Client: My target is HypA, an archaeal hydrogenase maturation factor. Where does my nanobody sit on it?

Consultant: Against a helix near the target's N-terminus, a strand near its C-terminus and neighbouring loops. All structures and binding outcomes here are computed, not measured.

Client: The target sequence is: MHEWALAKGVISTALEVAEEKGATGIEKINIKIGSLQDVERDIFEYALGEISSGTLAEGSEMNIETVTAELECRVCGEEWEFDESKEELDEEETESIHFIPDLAHSYIRCPNCSSPDFKIEKGRGVWLDSVELRSDDSGS

The starting nanobody, numbered sequentially rather than by an antibody scheme, is: QVQLVESGGGLVRTGGSLRLSCAASGSIADIFFAKWYRQAPGLQREWIATISSGGGTNYASSVEGRFTGSRENEETVYLYLNNLEPEDTAVYYCEVFDLETAQSYWGQGTQVTVSS

Computed backbone of the complex, before any changes:
Amino acid sequence: MHEWALAKGVISTALEVAEEKGATGIEKINIKIGSLQDVERDIFEYALGEISSGTLAEGSEMNIETVTAELECRVCGEEWEFDESKEELDEEETESIHFIPDLAHSYIRCPNCSSPDFKIEKGRGVWLDSVELRSDDSGS
Amino acid sequence: QVQLVESGGGLVRTGGSLRLSCAASGSIADIFFAKWYRQAPGLQREWIATISSGGGTNYASSVEGRFTGSRENEETVYLYLNNLEPEDTAVYYCEVFDLETAQSYWGQGTQVTVSS
Repeated sequence: MHEWALAKGVISTALEVAEEKGATGIEKINIKIGSLQDVERDIFEYALGEISSGTLAEGSEMNIETVTAELECRVCGEEWEFDESKEELDEEETESIHFIPDLAHSYIRCPNCSSPDFKIEKGRGVWLDSVELRSDDSGS
Repeated sequence: QVQLVESGGGLVRTGGSLRLSCAASGSIADIFFAKWYRQAPGLQREWIATISSGGGTNYASSVEGRFTGSRENEETVYLYLNNLEPEDTAVYYCEVFDLETAQSYWGQGTQVTVSS
């Protein structure tokens, strides 16, 4: 369900961009996903295809890039990146963070002062980064 | 029952600034994305901005560089209107797509009037 709503948000925005610029089609849709965002990649990609079918976005290249989470300690100001592949978390802990994001504060600590009190500067959400519009001979 | 309230509109001189807000009340599980539209008298409603769940933004070319969207939290988004021109006079609406119900909700609109 979430994947379909996210895909609809991305595709509908891409179509708005294309319509506002009077484009005849979309060549590429560049999408970003925060590494802490709860999303099933295969379901999301399928939804993108289904929602784009029959629209200006049909047949476009879907480029999806994961954005590494960036954290900042509220106590000492230390900044660091969170990468699930680099963390020594077991499968249950990793899934808990994705499913119940507030649990991140239970498993993650500032590497400088060990405080669990940090903010997430990046690393959640799904958004449209950019759209590359079709241009026959760069004129349409 | 979900209710959206746009606010922050008003009368402002050319070159002025306003901050619009779109706040959900009731049982919205999440604001995944919010879209801003405007409708000037006698014209069709036009899309002007999208604020996505991760804070990413996209703008219509007519407002890019002058308007800035941001998220306060999962239930409130802002649209900062800068360097306003008389052509920006319109009723501004937000649309929120709710993940839980898979439905779009619209507010009643907020009037922005830019005088010369």

Binder Thr50, in CDR2, rests against target Thr13 and hydrogen-bonds to it. If the nanobody acquires Thr50→Glu, which way does binding move?

Consultant: Sharply downward, by prediction, with no reliable placement on the target. A long, charged side chain probably fits poorly where compact threonine meets the helix. The start remains the parent sequence, on which the next design is built.

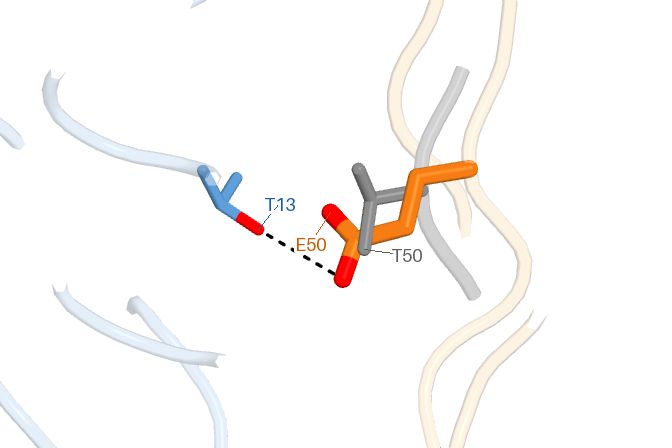
Thr50→Glu beside target Thr13, with the old side chain gray, the new one orange and target residues blue. Dashes in these pictures mark polar contacts in a single prediction; the discussion ignores those that don't recur across predictions.

Client: Binder Phe33, in CDR1, lies against target Gly9. Is Phe33→Glu a stronger or weaker candidate?

Consultant: Weaker, the predictions suggest, so Phe33 stays. Glutamate only grazes target Gly9 and Thr13. Binder Phe32 also loses target Ala5, and binder Lys35 its salt bridge to target Glu16. Glycine leaves an open patch on the helix, which a flat ring probably covers better than a carboxylate.

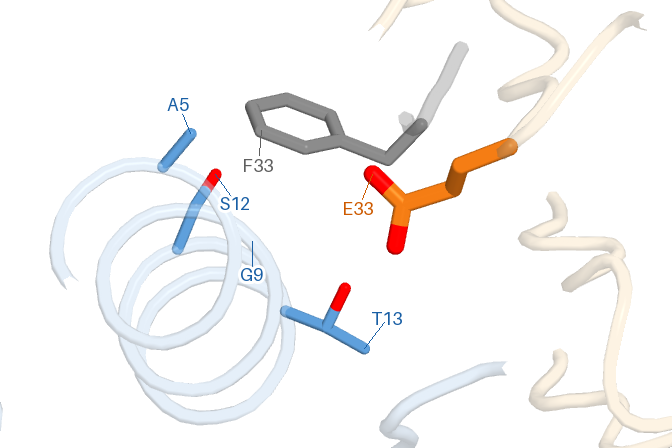
Phe33→Glu near target Gly9 and Thr13.

Client: In CDR2, Ser52 touches target Trp127, and Ser53 hydrogen-bonds to the backbone of target Val126. Should Ser52→Gly with Ser53→Tyr go into affinity maturation?

Consultant: Yes; predicted binding improves, and both enter the parent sequence. Tyr53 reaches target Leu6, Gln37 and Gly125 and bonds backbone to backbone with Val126. Gly52 hardly touches the strand, and binder Thr50 loses its hydrogen bond. Glycine may make room while tyrosine adds packing, but this design cannot separate them.

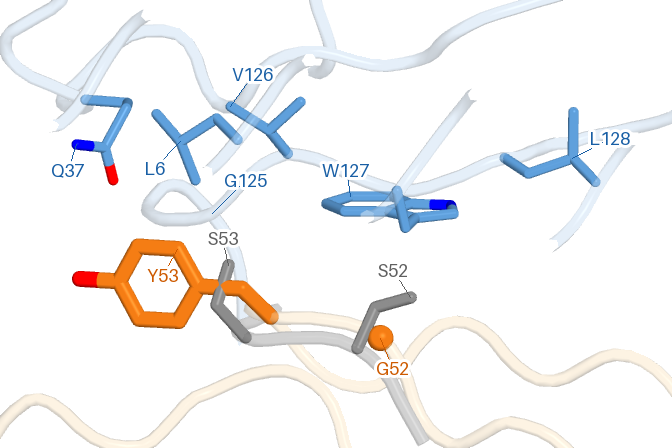
Ser52→Gly and Ser53→Tyr with target Leu6, Gln37, Gly125, Val126 and Trp127.

Client: Binder Phe33 now contacts target Gly9 and Val10, while binder Gly54 skims target Arg124, Gly125 and Trp127. Suppose Phe33→Tyr and Gly54→Tyr come in together. What happens?

Consultant: Modelled binding weakens greatly, with no dependable pose, so neither is kept. Burying a hydroxyl against the helix could be costly, though either substitution might contribute.

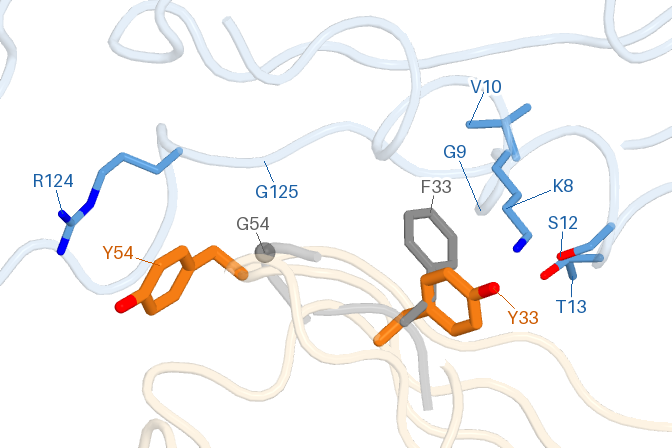
Phe33→Tyr and Gly54→Tyr with target Gly9, Val10, Arg124 and Gly125.

Client: Binder Lys35, in CDR1, hydrogen-bonds to target Ser12 and forms a salt bridge with Glu16. Does Lys35→Trp tend to improve or spoil binding?

Consultant: It is predicted to improve it, and Trp35 joins the parent sequence. The indole lies over target Gly9 and Ser12 and hydrogen-bonds to Thr13. Covering these small helix residues is probably worth more than the salt bridge.

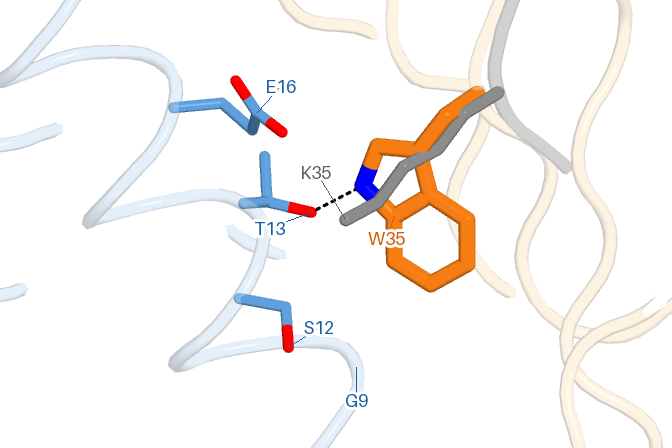
Lys35→Trp with target Gly9, Ser12, Thr13 and Glu16.

Client: Binder Gly52 only brushes target Val126 and Trp127. If the parent sequence acquires Gly52→Ser, where does binding go?

Consultant: Downward, as computed, so glycine stays. Serine regains contact with target Trp127, yet even a small side chain may keep CDR2 from settling against the strand. This design isolates a contribution from glycine when Tyr53 is present.

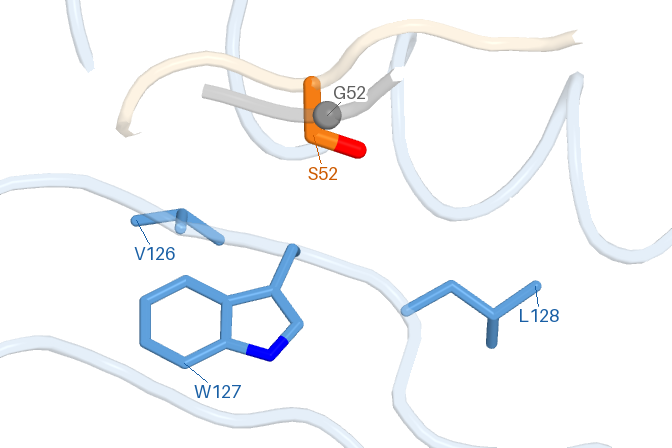
Gly52→Ser beside target Val126, Trp127 and Leu128.

Client: At that same lightly touching glycine, is Gly52→Asp a stronger or weaker candidate?

Consultant: Far weaker in the prediction, and it is dropped. Aspartate meets target Trp127 and hydrogen-bonds to the Leu128 backbone, but binder Tyr53 loses its packing with target Gln37, as does binder Asn58 with target Leu128. Added bulk and charge seem to disturb the neighbours.

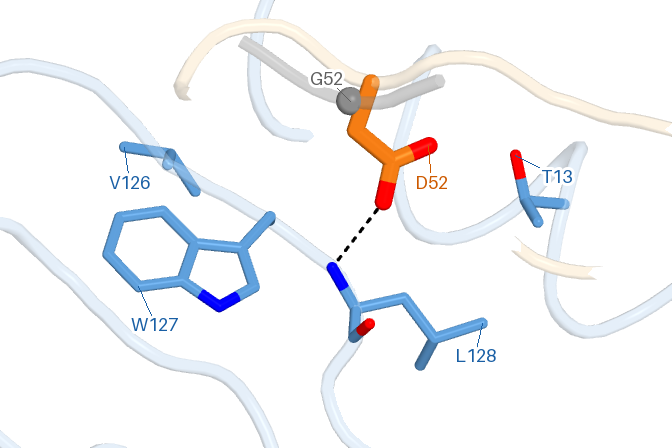
Gly52→Asp with target Val126, Trp127 and Leu128.

Client: Binder Thr50 still rests against target Thr13. Should Thr50→Gln be carried forward?

Consultant: No; it is expected to undermine binding severely. Glutamine still touches Thr13, but binder Phe33 and Tyr37 lose packing with target Val10 and Glu16 respectively, and binder Asn58 loses its hydrogen bond. Since glutamate also fares badly, length is a likelier problem than charge alone.

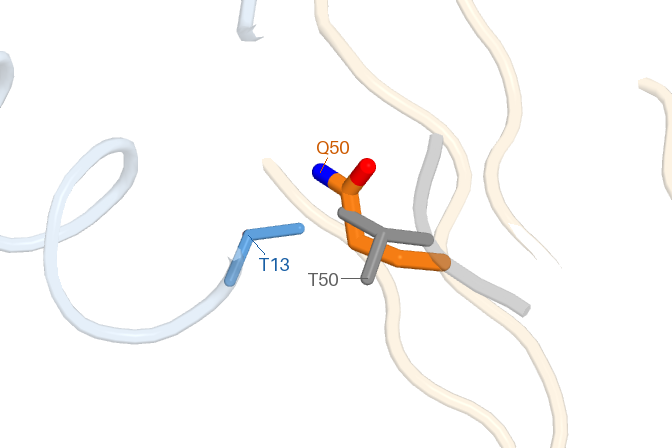
Thr50→Gln beside target Thr13.

Client: Binder Phe33 now covers target Leu6, Gly9, Val10 and Val126. Asn58, in CDR2, touches target Thr13 and Leu128 and hydrogen-bonds to the latter's backbone. What happens with Phe33→Leu plus Asn58→Ile?

Consultant: Predicted binding falls steeply, no trustworthy pose emerges, and the parent sequence stands. Leucine lacks the broad ring and isoleucine the hydrogen-bonding amide; either loss, or both, could be responsible.

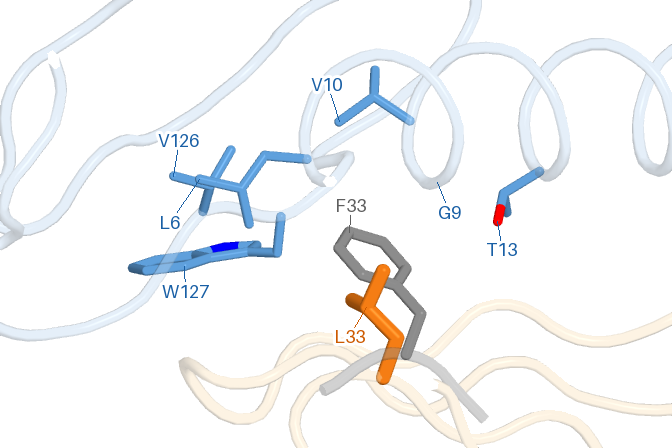
Phe33→Leu among target Leu6, Gly9, Val10 and Val126.

Client: Given those same Asn58 contacts, does Asn58→Glu alone improve or spoil binding?

Consultant: It spoils modelled binding badly, so asparagine stays. Glutamate keeps touching target Thr13 and Leu128 but loses the bond to the backbone. A short, neutral amide, able to donate as well as accept hydrogen bonds, probably suits this strand better.

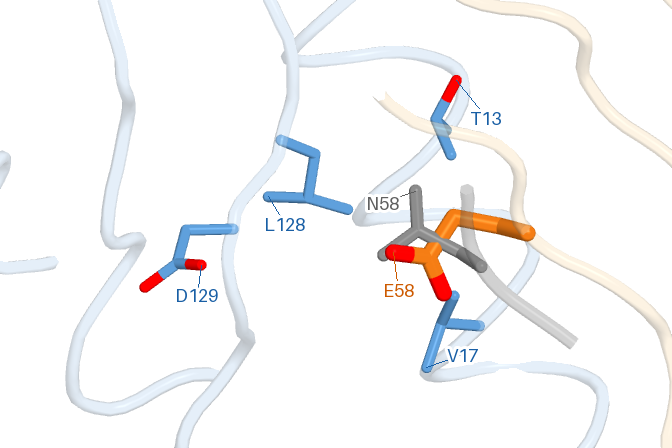
Asn58→Glu with target Thr13, Val17, Leu128 and Asp129.

Client: Binder Leu99, in CDR3, contacts target His2 and Ala5. Which direction does binding take with Leu99→Asp?

Consultant: Upward, according to the prediction, and Asp99 enters the parent sequence. It keeps only the Ala5 contact, so packing does not explain the gain. A negative charge may suit the target's nearby N-terminus, but that is conjecture.

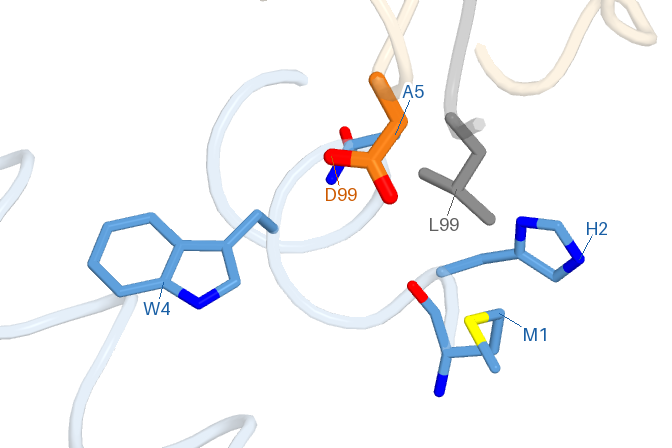
Leu99→Asp near target Met1, His2, Trp4 and Ala5, with the old binder laid onto the new pose.

Client: Binder Tyr53 lies against target Leu6, Gln37 and Gly125, and binder Asp99 against target Ala5. Is Tyr53→Ser with Asp99→Phe stronger or weaker?

Consultant: Weaker, as modelled, so neither is adopted. Ser53 touches target Gly125 and Val126 and keeps the backbone bond, while Phe99 reaches target Met1, His2 and Ala5. Binder Phe33 loses the strand, and Thr50 loses the hydrogen bond it has regained in the parent sequence. Removing either the tyrosine ring or the charge could account for the decline.

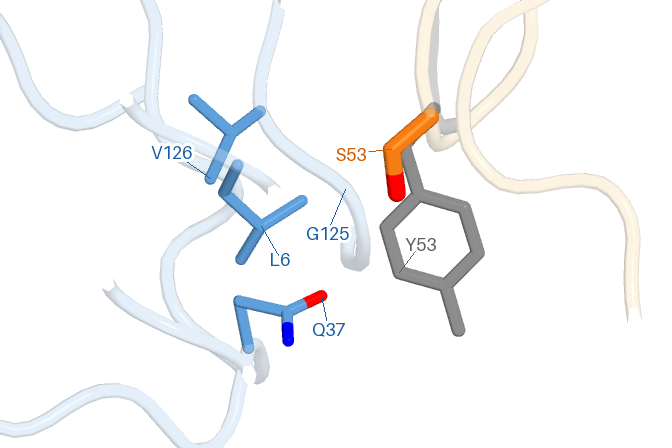
Tyr53→Ser with target Leu6, Gln37, Gly125 and Val126.

Client: Binder Gly54 skims the target around Arg124, and Phe97, in CDR3, contacts target Ala5 and Lys8. Should Gly54→Tyr with Phe97→Leu go into affinity maturation?

Consultant: Optional; predicted binding is about the same, and the parent sequence is unchanged. Tyr54 meets Arg124, while Leu97 keeps only Lys8. Binder Glu100 and Ala102 gain hydrogen bonds to target Met1 and Lys8 respectively, but binder Phe33, Thr50 and Asp99 give up contacts, so gains and losses may cancel. Tolerance of Tyr54 here hints that Phe33→Tyr is the trouble in the earlier pair, though the backgrounds differ.

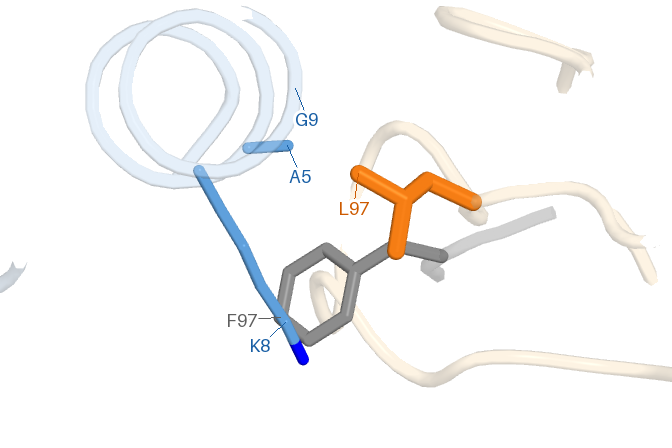
Phe97→Leu beside target Ala5, Lys8 and Gly9.

Client: Binder Gly52 and Gly54 make only glancing contact with the target's strand and the loop before it. Suppose Gly52→Phe and Gly54→Gln are introduced?

Consultant: Binding is expected to weaken greatly, so both glycines remain. Phe52 contacts target Gly9, Val10, Thr13, Trp127 and Leu128, and binder Gln54 and Tyr53 hydrogen-bond to target Arg124. However, binder Phe33 loses target Val10, Val126 and Trp127. The new ring may compete for its space, though the two substitutions are not separated.

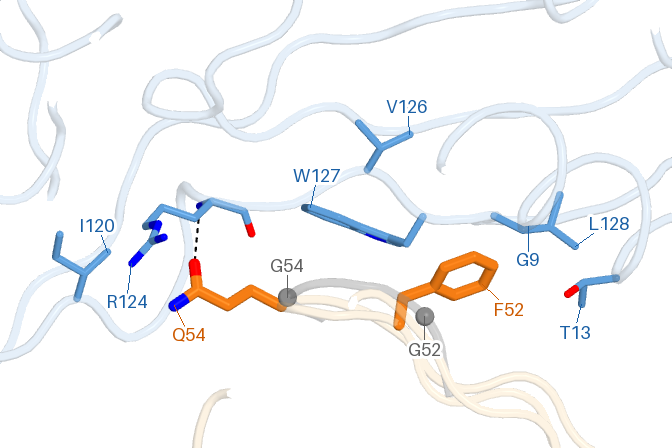
Gly52→Phe and Gly54→Gln with target Gly9, Thr13, Arg124, Trp127 and Leu128.

Client: Besides touching target Leu6, Gln37 and Gly125, binder Tyr53 bonds through its backbone to target Val126. Does Tyr53→Pro improve or spoil binding?

Consultant: It spoils it in the predictions, and tyrosine stays. Proline makes only faint contacts, the backbone bond disappears, and binder Phe33 loses target Val10, Val126 and Trp127. Proline has neither a backbone NH nor an aromatic ring, and its rigidity may reshape the loop.

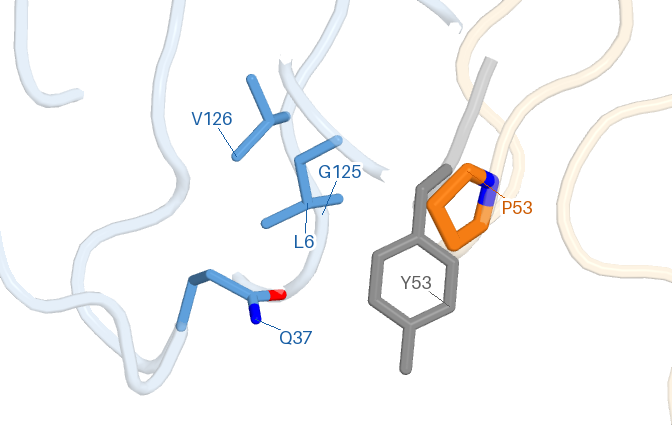
Tyr53→Pro with target Leu6, Gln37, Gly125 and Val126.

Client: Which design comes out best overall?

Consultant: The one carrying Lys35→Trp, Ser52→Gly, Ser53→Tyr and Leu99→Asp. Its predicted binding is far better than the start's, and its interface is confidently modelled.

Its sequence is: QVQLVESGGGLVRTGGSLRLSCAASGSIADIFFAWWYRQAPGLQREWIATIGYGGGTNYASSVEGRFTGSRENEETVYLYLNNLEPEDTAVYYCEVFDDETAQSYWGQGTQVTVSS

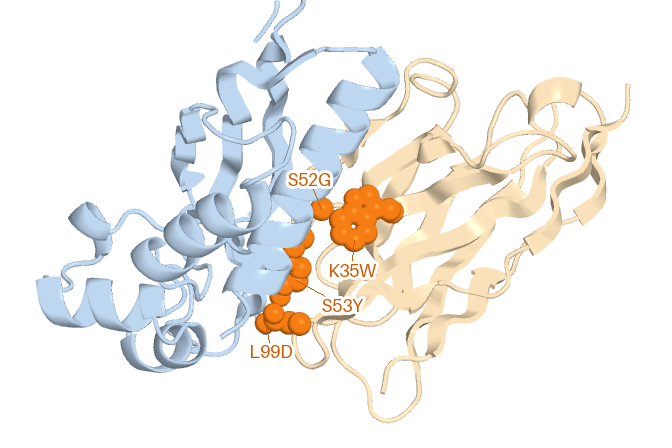
The whole final complex, with the target pale blue, the binder pale orange and side chains that differ from the start as orange spheres.

Client: So what does this target want from a binder?

Consultant: The predictions favor aromatic binder residues over the helix and beside the strand: Phe33 spanning both, Trp35 covering target Gly9 and Ser12, and Tyr53 reaching target Leu6 and Gln37. They favor compact polar side chains at Thr50 and Asn58, no side chain at 52, and aspartate over leucine at 99.

Binder Phe32 and Phe97 cover the start of the helix, with leucine at 97 tolerated alongside Tyr54. Framework residues Tyr37, Trp47, Ala60 and Ser61 meet the stretch bearing target Glu16, Val17 and Glu20, though no design varies them or Phe32.

The predictions argue against glutamate at 33 or 58, long side chains at 50, anything larger than glycine at 52, and proline at 53. Above all, they favor preserving the fit around Phe33 and CDR2 over adding contacts that disturb it.